User: A threonine near the start of a helix sits amid the site on this target, a cytosolic protein from Granulibacter bethesdensis. How do replacements in a nanobody facing it fare?

Target: MASSPELTLEPLPPHLQDDYLRLAVREIGECLADLGRVLAQGAREDNVGTRGSIAAGLERAARHIRGEREVVR

Starting nanobody, numbered sequentially: EVQLLESGGGLVQPGGSLRLSCAASGRTISDYTLAWFRQAPGKERELVSEITAFGRTRYADSVKGRFTISRDNSKNTLYLQMNSLKPEDTAVYYCNAKYYLGYNTYDYWGQGTLVTVSS

Structure prediction before any mutation:
Amino acid sequence: MASSPELTLEPLPPHLQDDYLRLAVREIGECLADLGRVLAQGAREDNVGTRGSIAAGLERAARHIRGEREVVR
Amino acid sequence: EVQLLESGGGLVQPGGSLRLSCAASGRTISDYTLAWFRQAPGKERELVSEITAFGRTRYADSVKGRFTISRDNSKNTLYLQMNSLKPEDTAVYYCNAKYYLGYNTYDYWGQGTLVTVSS
């Protein structure tokens, strides 16, 4: 078992900012669709991980909108 | 605890196909995001493909149209169908299962299976 405890962010170079806005739009749309499926199921023990992954995707999209991205290690 | 075991790697000629499997044990992985990564000698590990709990997929550009990720939650197993293999696909392929709990992400990794594409 391993956990990923720390998130390091870097600013987007100007030439990538539009691309990352497009990625953010795509990711928000996908998260919304998955949240609709979760709503149809209801909040349950067996979708805690799924709800968490949706939240993580929304947080990533927010970083991209702010002009930031995670440093890949 | 989740334990992941890859299988299906081997030596194949360019243009050939392989199917990788990743059997999970210890916990049901239906609520996890699953992925394949690969690492060629001297290179950093890279994402190949990912599949979410609801079956949404994404692929690295270098493999789109040739590789297909799938999962069978009833068998607790992840798959990668690799078609039209190229020498640049040569790498150790790793199964990854990611669980999101609170503000934490927990990653589980297999030991890898070697794929060699050579004439």

Model: Every structure and effect here comes from a computer model, not a measurement. Each round is compared with the incumbent, the best design so far.

User: Take T105I, in CDR3. The threonine only grazes target S3 and S4.

Model: The design ranks about level. Isoleucine grazes the same serines, so the hydroxyl seems dispensable.

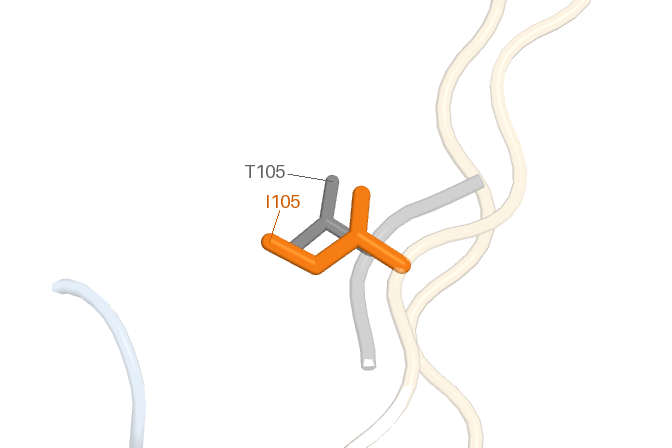
T105I, with no target residue near enough to draw; close-ups show old side chains gray, new ones orange and target residues blue. Throughout, dashed lines are the polar contacts of just the one model drawn; the description keeps to bonds found in a majority of the models.

User: What about D31N in CDR1? The aspartate lies against target N47 and G49, hydrogen-bonding to the V48, G49 and T50 backbone and T50's side chain.

Model: Predicted affinity is lower. Asparagine bonds to target T50 and the D46 backbone but loses the original backbone bonds. A carboxylate probably suits the exposed NH groups at a helix's start better.

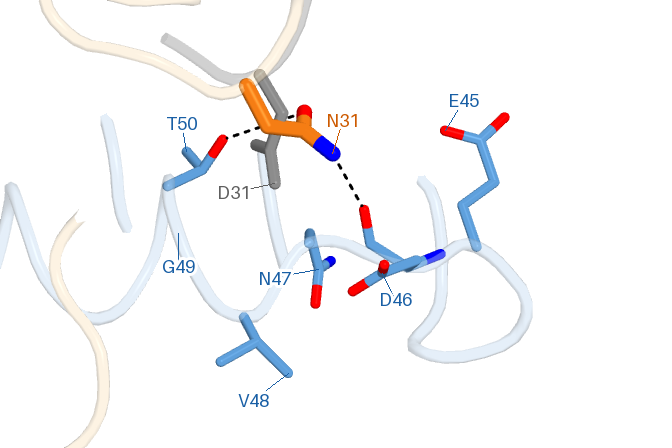
D31N beside target E45 through T50.

User: And Y108V? This CDR3 tyrosine rests on target M1.

Model: The ranking hardly moves. Valine makes no lasting contact, suggesting that touching M1 contributes little.

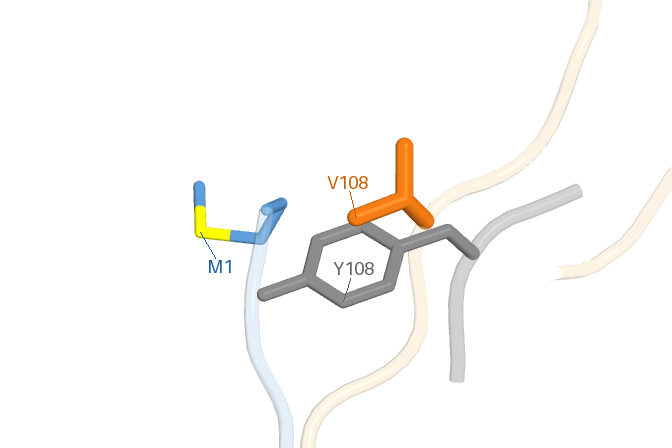
Y108V beside target M1.

User: Y108F keeps the ring that meets target M1. What happens?

Model: Predicted affinity is essentially unchanged. Phenylalanine also lets go of M1, apparently without cost.

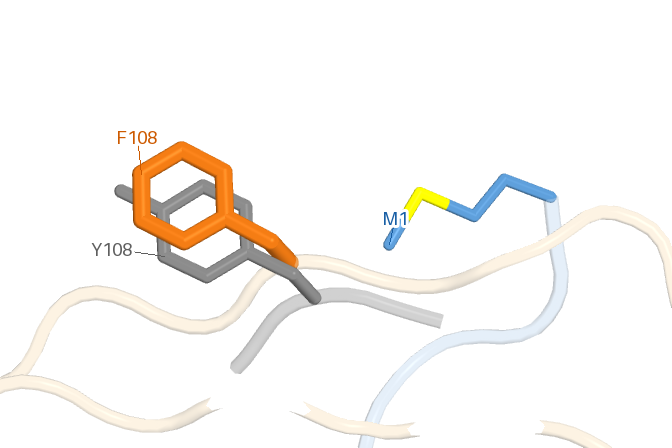
Y108F beside target M1.

User: How about D107I? The CDR3 aspartate brushes target M1, A2 and S4.

Model: The modelled interface holds steady. Isoleucine settles against target P5, but that tail may be too mobile to reward a nonpolar contact.

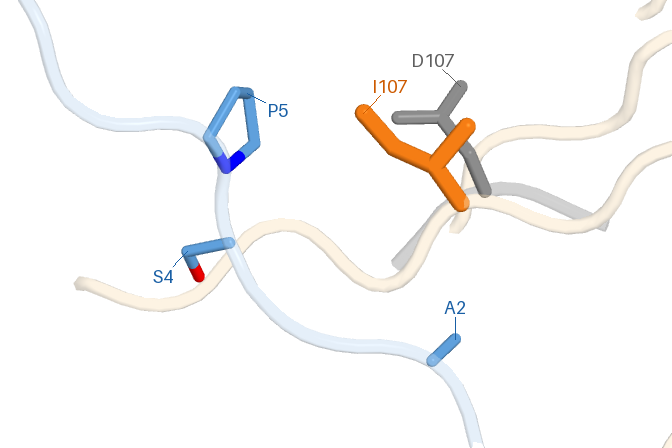
D107I with target A2, S4 and P5.

User: N104D adds charge to CDR3, where the asparagine has no consistent target contact.

Model: It ranks much the same. Aspartate skims target S3 and S4 without finding a charged partner.

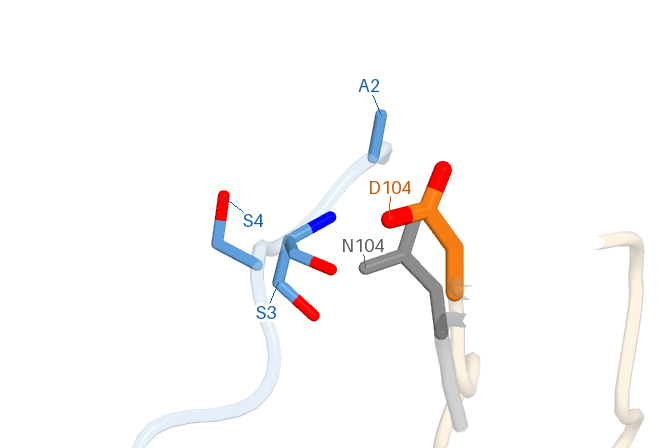
N104D with target A2, S3 and S4.

User: What of Y106F? This CDR3 tyrosine leans on target S3.

Model: Predicted affinity stays similar. The contact fades, so it too appears optional.

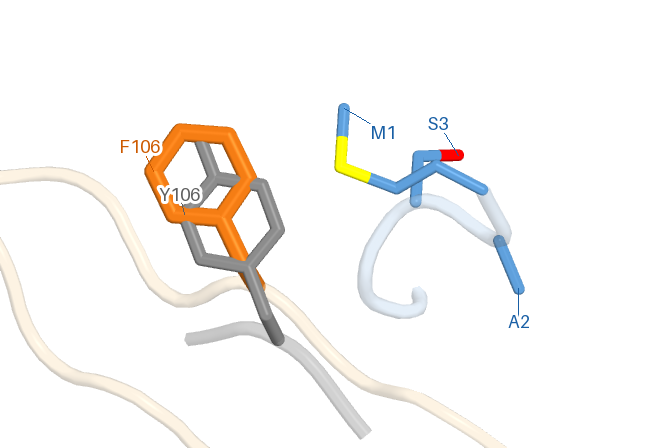
Y106F with target M1, A2 and S3.

User: And L101D? The CDR3 leucine only just reaches target V48.

Model: The modelled interface deteriorates sharply. The nanobody can no longer be placed reliably, which so slight a contact doesn't explain. Perhaps leucine supports the loop, or charge is unwelcome beside the valine.

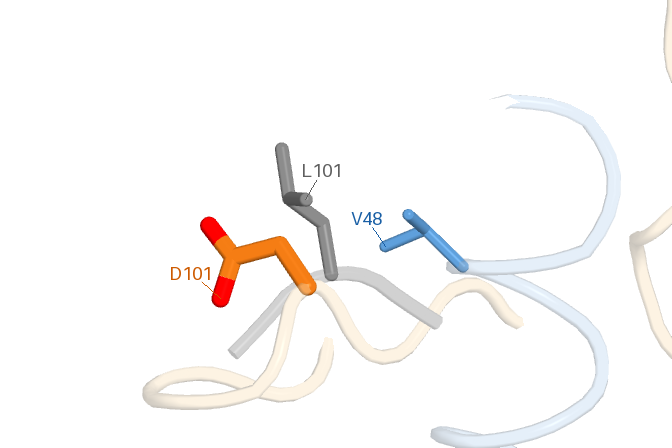
L101D beside target V48.

User: D31S shortens the aspartate that bonds to target V48, G49 and T50.

Model: That is predicted to destabilize the complex. Serine merely rests against target G49, and probably lacks the reach and charge to cap the helix.

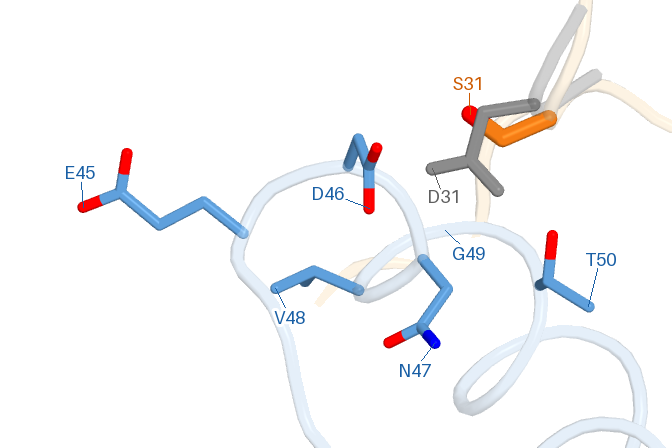
D31S beside target E45 through T50.

User: D31H puts a ring at that same contact with target V48 through T50.

Model: It ranks lower. Histidine touches target D46, N47 and G49 and bonds to T50 and the D46 backbone. Like asparagine and serine, it misses the original backbone bonds, the likely shared cause. All three also lose binder F54's backbone bond to target R37, but so does the neutral N104D.

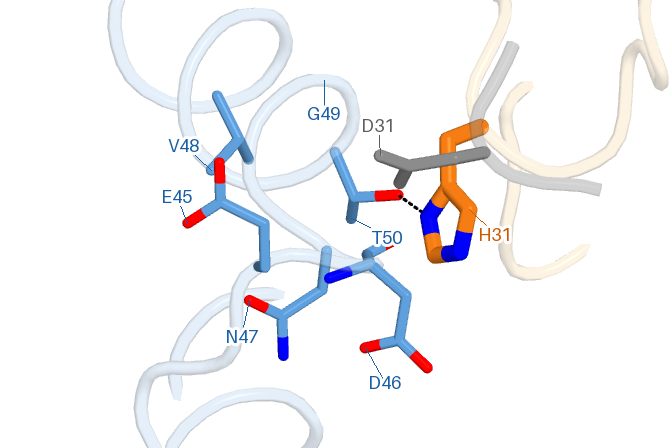
D31H beside target E45 through T50.

User: What does D107V do, replacing the aspartate that skirts target M1, A2 and S4?

Model: There is no appreciable change in rank. Valine has no stable partner, again suggesting a tolerant position.

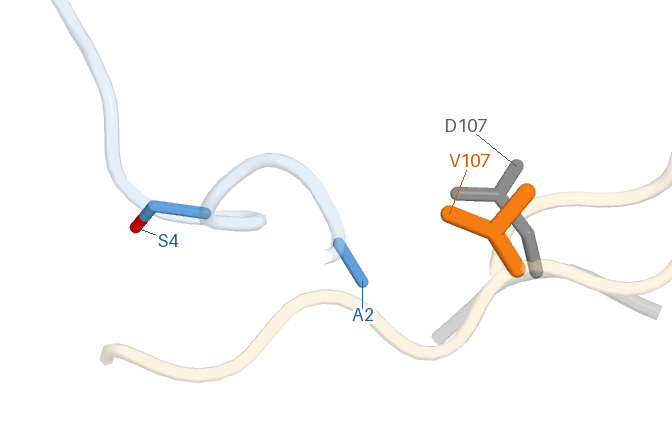
D107V with target A2 and S4.

User: In CDR2, A53L enlarges an alanine that sits against target T50.

Model: Predicted affinity is far lower. No trustworthy arrangement of the complex emerges, plausibly because leucine is too bulky for the space.

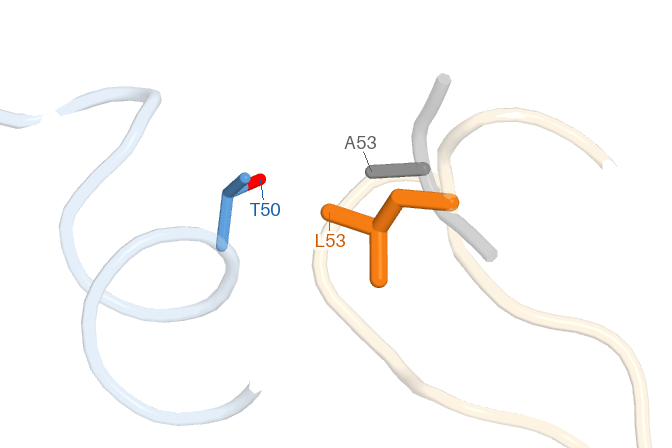
A53L beside target T50.

User: And A53P, at the same contact with target T50?

Model: The modelled interface improves, making this the incumbent. Proline keeps the T50 contact, while binder T33 bonds to target S53 and binder R56 forms a salt bridge with target E27, though it also nears the like-charged R60. Binder F54 loses target Q41 and its backbone bond to R37. Proline's compact ring may fit where leucine cannot, while stiffening the loop.

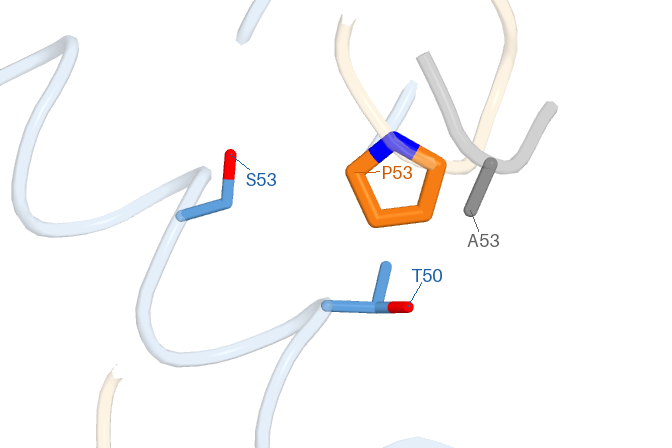
A53P with target T50 and S53.

User: With P53 in place, what about T52A? This CDR2 threonine lightly touches target D34 and S53.

Model: It is predicted to stabilize the complex and joins P53 in the incumbent. Alanine still grazes target S53, and binder R56 now lies against target C31 and bonds to the S53 backbone. The smaller side chain probably makes room for that arginine.

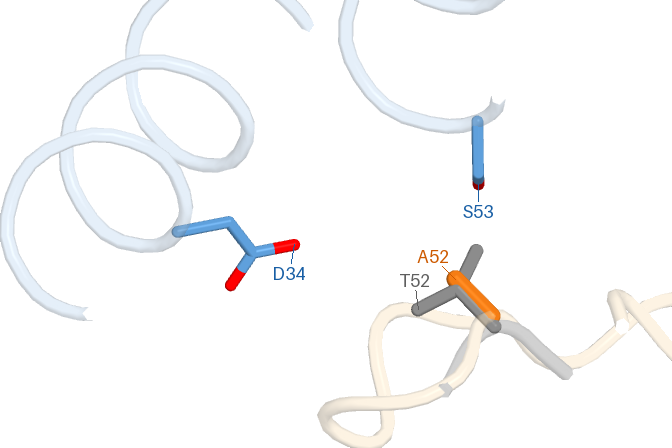
T52A with target D34 and S53.

User: And F54I? In the incumbent, this CDR2 ring contacts target D34, R37, V38 and T50, and its backbone bonds to R37.

Model: Predicted affinity is lower. Isoleucine keeps the rest but loses V38, the nanobody shifts, and binder R56 gives up target C31 and the S53 backbone. The broad ring likely seats the loop between the helices.

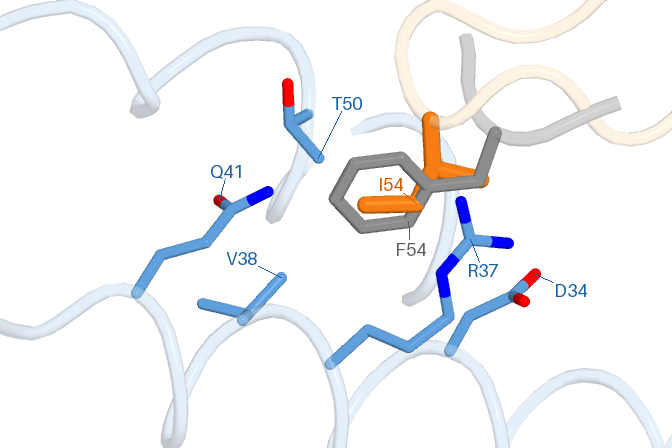
F54I with target D34, R37, V38, Q41 and T50.

User: What about T105V? The threonine's backbone now bonds to target S4.

Model: It ranks alongside the incumbent, which stays. Valine's backbone bonds to that of target S3 instead, while binder D107 loses its backbone bond to S3 and binder Y108 leaves target A2. These tail contacts seem interchangeable.

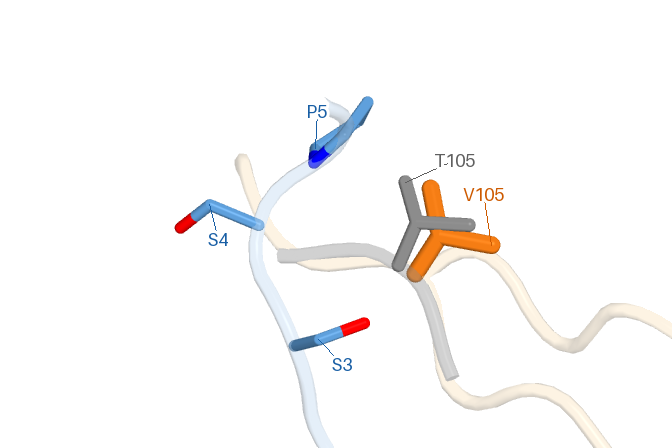
T105V with target S3, S4 and P5.

User: Which design comes out best?

Model: The one carrying A53P and T52A. It ranks far higher than the start, with moderate confidence in its modelled interface.

Final nanobody: EVQLLESGGGLVQPGGSLRLSCAASGRTISDYTLAWFRQAPGKERELVSEIAPFGRTRYADSVKGRFTISRDNSKNTLYLQMNSLKPEDTAVYYCNAKYYLGYNTYDYWGQGTLVTVSS

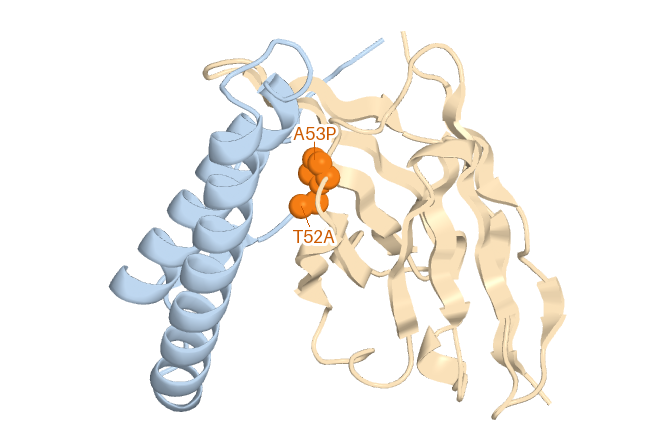
The final complex, target pale blue and binder pale orange, with changed side chains as orange spheres.

User: So what does this target want from a binder?

Model: The predictions favor aspartate at binder position 31, capping the helix at target V48 through T50. In CDR2 they favor a small alanine at 52, a compact proline at 53 against target T50, and an aromatic ring at 54 reaching target V38. Binder R56 forms a salt bridge with target D34, and binder Y99 and Y100 cover the helix from target G49 to A56, though none of these is tested by replacement.

The predictions argue against giving up the carboxylate at 31, putting leucine at 53, trading the ring at 54 for isoleucine, or placing aspartate at 101. Binder positions 104 through 108, near the target's N-terminal tail, tolerate every replacement tried but reward none.